How does a binder grip a surface where greasy side chains lie among glycine-rich loops and charged helices? Our target, the Activator of Hsp90 ATPase homologue 1/2-like C-terminal domain-containing protein from Jannaschia, offers nonpolar Met41, Ile58, Val65 and Phe89 alongside Asp129 and Arg132. Covering hydrocarbon generally pays, while taking water from polar groups has a cost.

Target sequence: MMQVFTVRRSRRFAQRPSRVFDAWLDPALRAQFETPEGSGMSHVTLATQEGESGEILIAPGDTEVGRMFDTIRILQPGRLAVVHGWGVFGGNPAMTMQNVFDVTPDGDGCTFTGTSQMVVLGEQPTEADVARGWDDMLDRFAGVLERTSQED

Starting 75-residue minibinder: SEEELEEELEKMVRSMFEVMEIMSGRMLANAFTDNPIFELVKKVNLDIIDLDPEEREEKKQEFIEELKEKRREEQ

This is the structural model for those sequences.
Amino acid sequence: MMQVFTVRRSRRFAQRPSRVFDAWLDPALRAQFETPEGSGMSHVTLATQEGESGEILIAPGDTEVGRMFDTIRILQPGRLAVVHGWGVFGGNPAMTMQNVFDVTPDGDGCTFTGTSQMVVLGEQPTEADVARGWDDMLDRFAGVLERTSQED
Amino acid sequence: SEEELEEELEKMVRSMFEVMEIMSGRMLANAFTDNPIFELVKKVNLDIIDLDPEEREEKKQEFIEELKEKRREEQ
Repeated sequence: MMQVFTVRRSRRFAQRPSRVFDAWLDPALRAQFETPEGSGMSHVTLATQEGESGEILIAPGDTEVGRMFDTIRILQPGRLAVVHGWGVFGGNPAMTMQNVFDVTPDGDGCTFTGTSQMVVLGEQPTEADVARGWDDMLDRFAGVLERTSQED
Repeated sequence: SEEELEEELEKMVRSMFEVMEIMSGRMLANAFTDNPIFELVKKVNLDIIDLDPEEREEKKQEFIEELKEKRREEQ
């Protein structure tokens, strides 16, 4: 079973475009919305620059079940990132994706859009599952933005 | 101590449920591991992931208590 789909989610934020974009890629903040405490996920390496690769270990209860890898292919600071990723679960290739993150001005704030184009080897996750995961991660991200006391 | 072991078991199982909720609910359903507890958690998660948060918590707790009881019987 193989799935191919695209999920696109947008969220409006009151902060400036560059502030939101920079926070999304900020290594000091990423764990709070990507690998929250208690989740069983942790960053082994965080990519911060074009051409760099990152890795997430998925080991709930100290039981390794998978890893996610990514590489930043295009980075236009404050505006756009294109990131290629893939995941290995149970020692087997499970999925690949291209993730596109962009911000556009929207009044005094911005619209942040995440687009994920995926190949999934298996019946799970479905497109709806991935869309839910994006919404949940964006909710956590919004909380991080509020907590960081952004000074304009 | 046995109480510490039960606390660590609960912590481990809750981490397994948490990762499945974060990773789009069902993403790890197709991952095969050698850990029999994780395989059981995957099955339980498929049954409960669509329930309300309070019902999910009740089911998680029931499962955890069953695991603790089974360990006690095996001792």

Every structure and binding outcome here is a computer prediction, with nothing measured. Each mutant is built on the incumbent, the best design so far, and its substitutions carry forward only if they improve on it.

What happens with L28Y and T33L, both in the binder's central loop?

Prediction: The pair destabilizes the complex. Binder Leu28 lies against target Val65 and Phe89, and binder Thr33 also meets Val65. The mutant cannot be placed reliably, so its contacts are unknown.

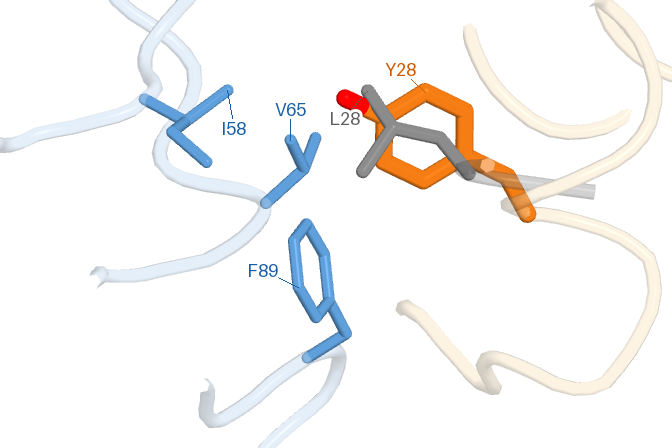
L28Y, with the old side chain gray, the new one orange, and target Ile58, Val65 and Phe89 blue. Throughout, dashed lines are the polar contacts of just the one model drawn; the discussion ignores those that don't recur across predictions.

How about S24N, M27T and A31V in the same loop?

Prediction: The complex is greatly stabilized, making this the incumbent. Asn24 gives up serine's hydrogen bond to the backbone of target Asp129 but adds contact with Val130. Thr27 keeps target Phe89 and Pro125 while releasing Met95, and Val31 offers Phe89 more hydrocarbon. The loop may fit more snugly, though no single substitution can claim the credit.

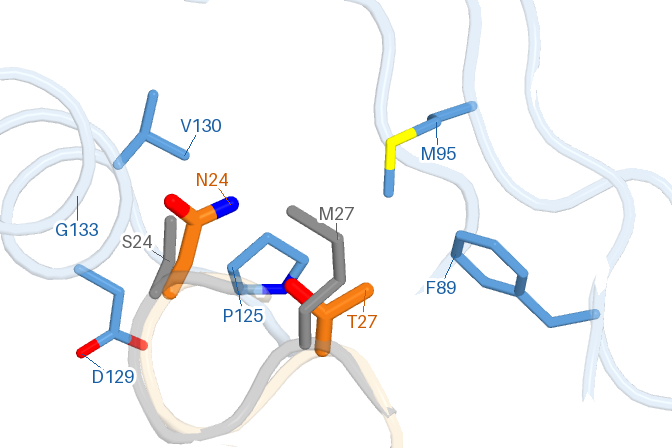
S24N and M27T near target Phe89, Met95, Pro125, Asp129 and Val130.

What if the loop takes two tryptophans, L28W and N30W?

Prediction: They strongly destabilize the complex. Leu28 covers target Val65 and Phe89, whereas Asn30 only grazes target Gln124. No dependable arrangement emerges for the mutant, so crowding by the rings remains a guess.

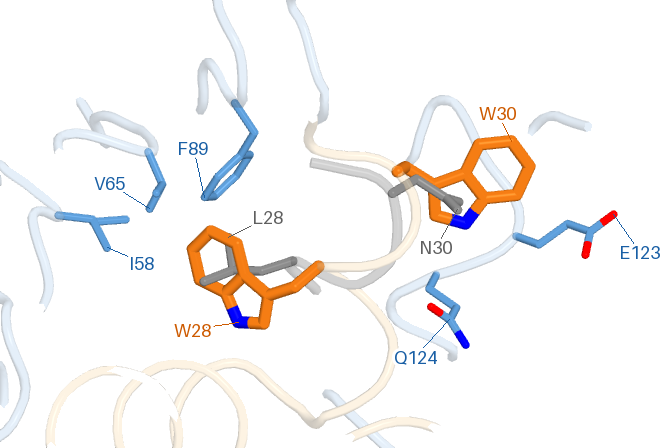
L28W and N30W near target Val65, Phe89 and Gln124.

What does F38L do in the binder's second helix?

Prediction: It destabilizes the complex severely. Phenylalanine spans target Pro60 and Val65, while leucine touches Pro60 and Thr63. Binder Ser15 also slips off Pro60. The broad ring probably covers this patch in a way leucine cannot.

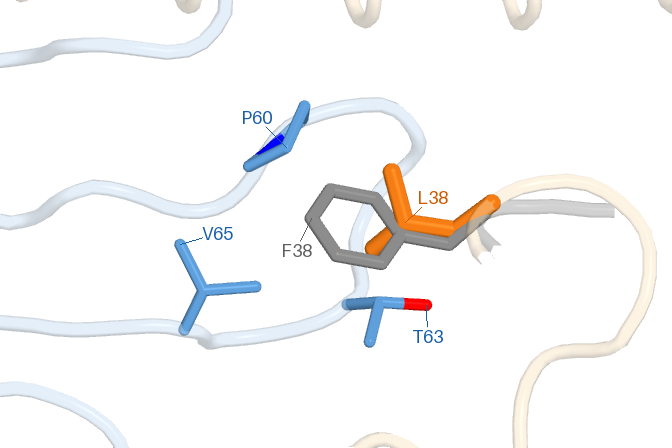
F38L beside target Pro60, Thr63 and Val65.

What follows from S15T and V19N in the first helix, plus T33L?

Prediction: A large destabilization. In the incumbent, Ser15 hydrogen-bonds to the backbone of target Gly40, Val19 rests on target Met41 and Pro60, and Thr33 meets target Thr63. The mutant's placement is uncertain, but an amide facing nonpolar neighbours is a plausible liability.

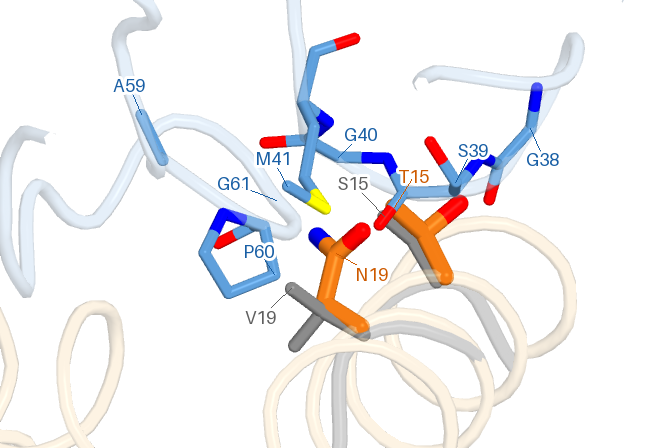
V19N and S15T, overlaid on the earlier pose, near target Gly40, Met41 and Pro60.

And N24P alone, in the loop?

Prediction: Proline destabilizes the complex. It keeps target Asp129 and Val130 and adds Pro125, but binder Arg26 loses its salt bridge to Asp129, and binder Leu28 leaves target Phe89. Restricting the backbone may pull neighbouring residues out of position.

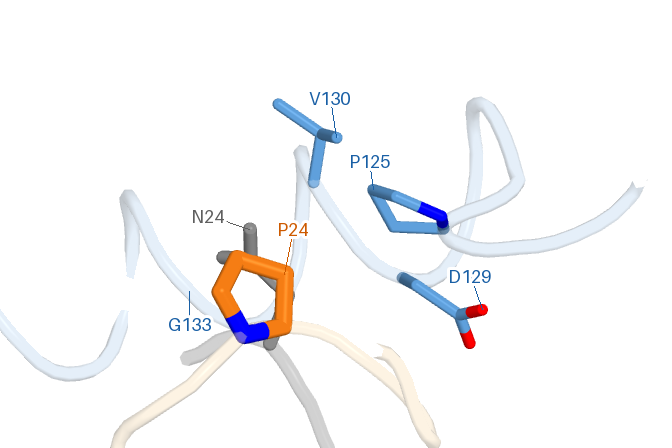
N24P beside target Pro125, Asp129 and Val130.

How do L5E and E18L fare in the first helix?

Prediction: They stabilize the complex and join the incumbent. Position 5 has no lasting target contact either way. Glu18 touches target Ser39, and Leu18 reaches Gly38 too. An uncharged side chain may be cheaper to lay against this loop, although the two effects are not separated.

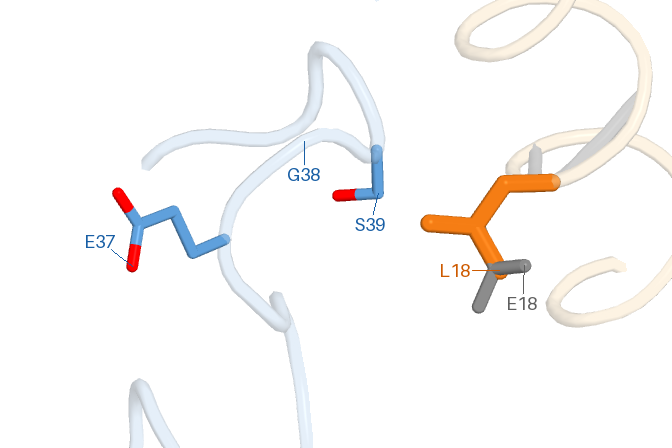
E18L beside target Glu37, Gly38 and Ser39.

What about L18S with the loop substitution T27Y?

Prediction: The complex is destabilized. Tyr27 adds target Met95 and Gln124 to threonine's contacts, but Ser18 hardly reaches target Gly38 and Ser39. Lost coverage there may outweigh the gain, or the tyrosine may itself fit poorly.

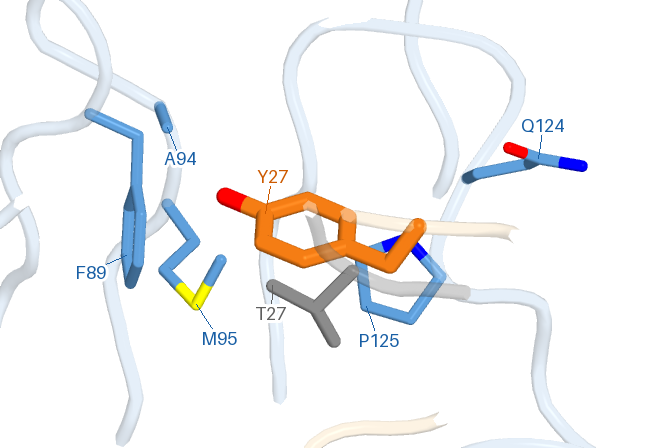
T27Y among target Phe89, Met95, Gln124 and Pro125.

What comes of M16E and I22R in the first helix, with N24Q?

Prediction: This mutant sharply destabilizes the complex. Met16 ordinarily covers target Pro60, Ile22 covers target Pro36 and Met41, and Asn24 meets target Asp129 and Val130. The new contacts cannot be assigned with confidence, but charges probably suit those proline and methionine surfaces badly.

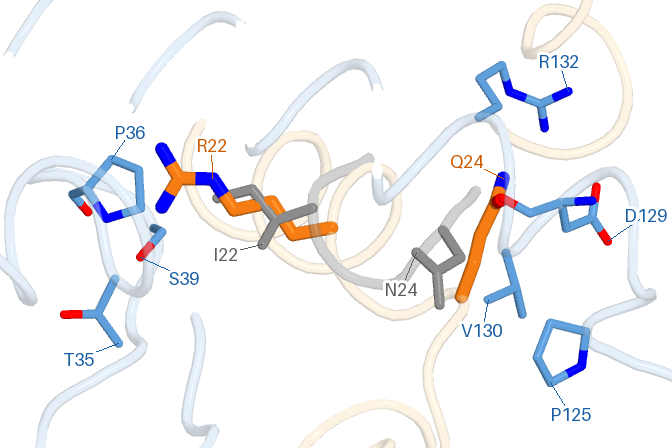
I22R and N24Q, overlaid on the earlier pose, near target Pro36, Asp129 and Arg132.

How about M12E in the first helix and F32K in the loop?

Prediction: The pair stabilizes the complex, and both are kept. Glu12 touches target Gly61 just as methionine does, and neither residue at position 32 engages the target steadily. The contacts do not explain the gain.

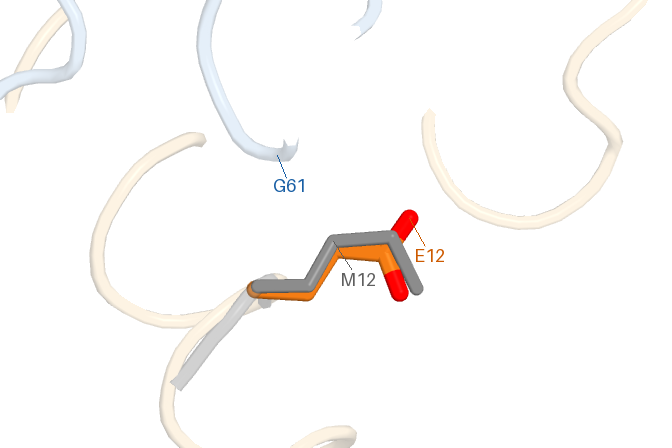
M12E beside target Gly61.

What if E12Q accompanies N24P?

Prediction: Together they destabilize the complex. Gln12 stays on target Gly61. Pro24 again adds target Pro125 while binder Arg26 loses its salt bridge to target Asp129, a repetition that casts suspicion on the proline.

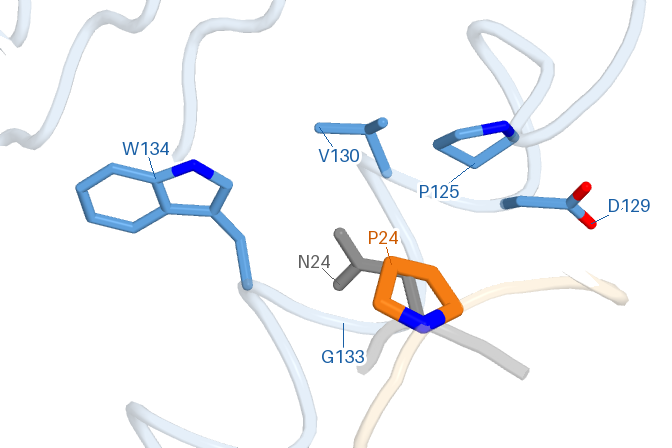
N24P near target Pro125, Asp129, Val130 and Trp134.

How does the loop respond to N24G and A29R?

Prediction: The complex is greatly destabilized. Gly24 gives up target Val130 and only brushes Asp129. Ala29 skims target Gln124, while Arg29 finds no steady partner. Lost packing and a floppier backbone could both contribute.

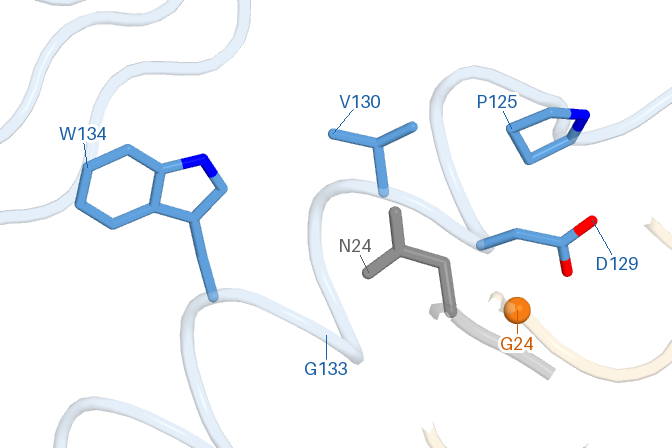
N24G near target Asp129 and Val130.

What does L28Y do by itself?

Prediction: It strongly destabilizes the complex. Tyrosine retains leucine's contacts with target Val65 and Phe89, but binder Met23 loses target Ile58 and Met68, and binder Asn24 loses target Val130. The larger ring seems to fit at its neighbours' expense.

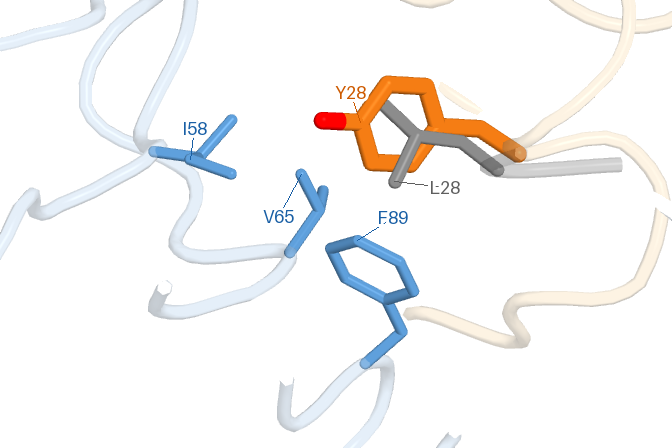
L28Y among target Ile58, Val65 and Phe89.

Where do S15E in the helix and G25I in the loop lead?

Prediction: They destabilize the complex. Glu15 spreads over target Gly38, Ser39, Gly40 and Pro60, and the backbone hydrogen bond moves from Gly38 to Gly61. Ile25 lacks glycine's faint contact with target Arg132, and binder Met23 and Asn24 each lose packing. Replacing glycine may distort the loop.

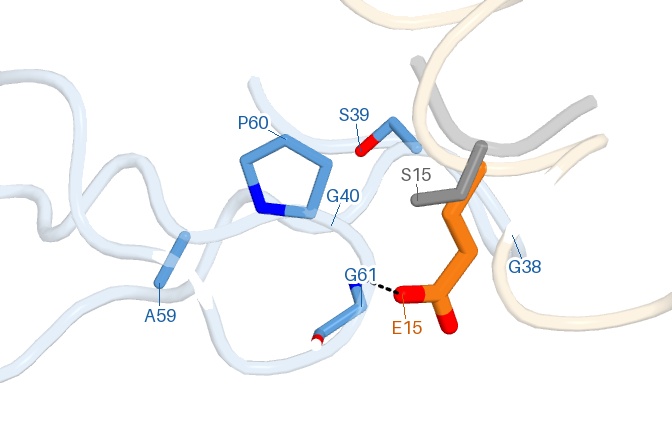
S15E near target Gly38, Ser39, Pro60 and Gly61.

What of I22V with N24D?

Prediction: This pairing destabilizes the complex. Val22 still meets target Pro36 and Met41, and Asp24 still meets target Asp129 and Val130. The unchanged partners explain little, though repulsion between the aspartates or valine's smaller surface could matter.

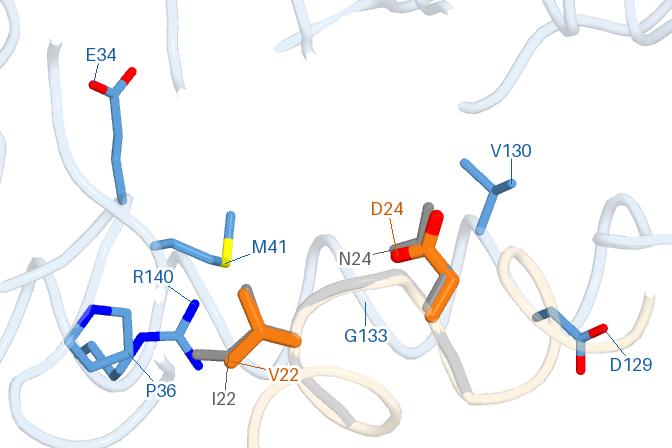
N24D and I22V near target Pro36, Met41, Asp129 and Val130.

What happens when L18I swaps one isomer for another?

Prediction: The complex is heavily destabilized. Both side chains touch target Ser39, and binder Ser15 shifts its hydrogen bond from target Gly38 to Gly61. These contacts do not account for so large an effect; branching nearer the backbone may suit the helix poorly.

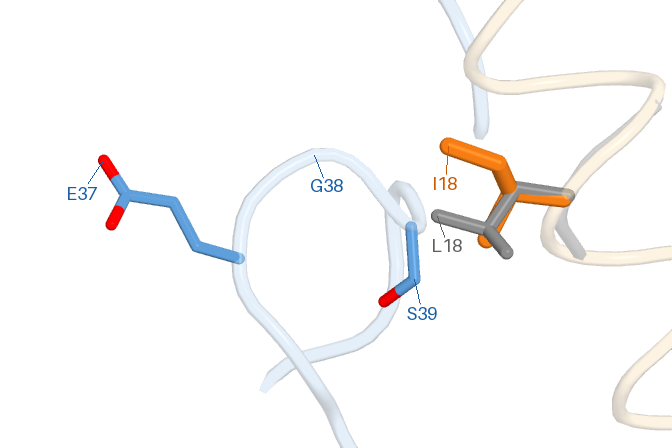
L18I beside target Glu37, Gly38 and Ser39.

How do I22Q and M23Y behave where helix meets loop?

Prediction: They destabilize the complex severely. Gln22 abandons target Pro36 and Met41 for glancing contact with Pro125 and Gly133. Tyr23 keeps target Ile58, Met68 and Phe89 and adds Met41, which binder Val19 loses. Either the missing isoleucine or the bulky ring could be responsible.

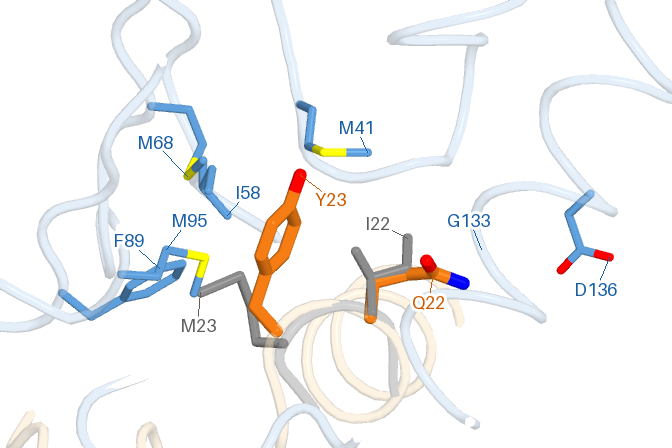
M23Y and I22Q, with the old binder overlaid on the new pose, near target Met41, Ile58, Met68 and Phe89.

What does V19A do in the first helix?

Prediction: Alanine stabilizes the complex and enters the incumbent. It keeps valine's contacts with target Met41 and Pro60, and may help through its smaller size or its preference for helices. Binder Ser15 switches its hydrogen bond to target Gly61, but that also happens with L18I, so the switch alone is no explanation.

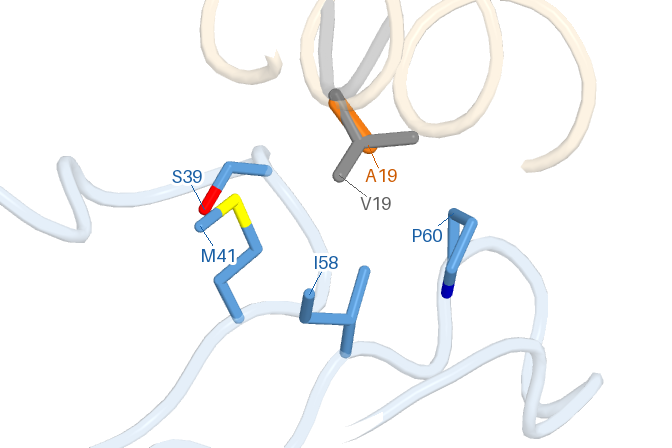
V19A near target Met41, Ile58 and Pro60.

The best design carries L5E, M12E, E18L, V19A, S24N, M27T, A31V and F32K, and is predicted to form a far more stable complex than the starting design, with a confidently modelled interface.

Final sequence: SEEEEEEELEKEVRSMFLAMEIMNGRTLANVKTDNPIFELVKKVNLDIIDLDPEEREEKKQEFIEELKEKRREEQ

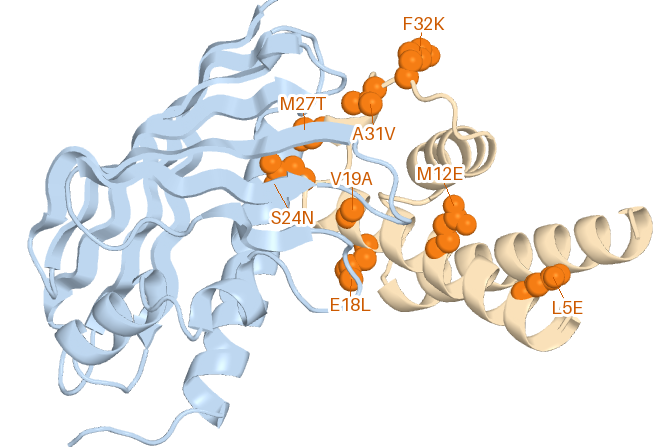
The final complex, with the target pale blue, the binder pale orange, and side chains that differ from the start as orange spheres.

So what does this target want? Along the binder's first helix, the predictions favor nonpolar side chains of particular shapes: Leu18 on target Ser39, small Ala19 on target Met41 and Pro60, and Ile22 on target Pro36 and Met41. Beyond it, they favor binder Met23 and Leu28 around target Phe89, and aromatic binder Phe38 on target Val65. The case for Ile22 and Met23 is less direct, since neither is changed alone.

At the polar edge, they favor neutral Asn24, which arrives with Thr27 and Val31, and a loop that lets binder Arg26 pair with target Asp129. They disfavor proline at binder position 24, large aromatic rings at 28, isoleucine at 18 and leucine at 38. Combined substitutions also caution against polar residues at 19 or 22, and glycine or aspartate at 24. A new contact tends not to help when neighbouring residues lose theirs.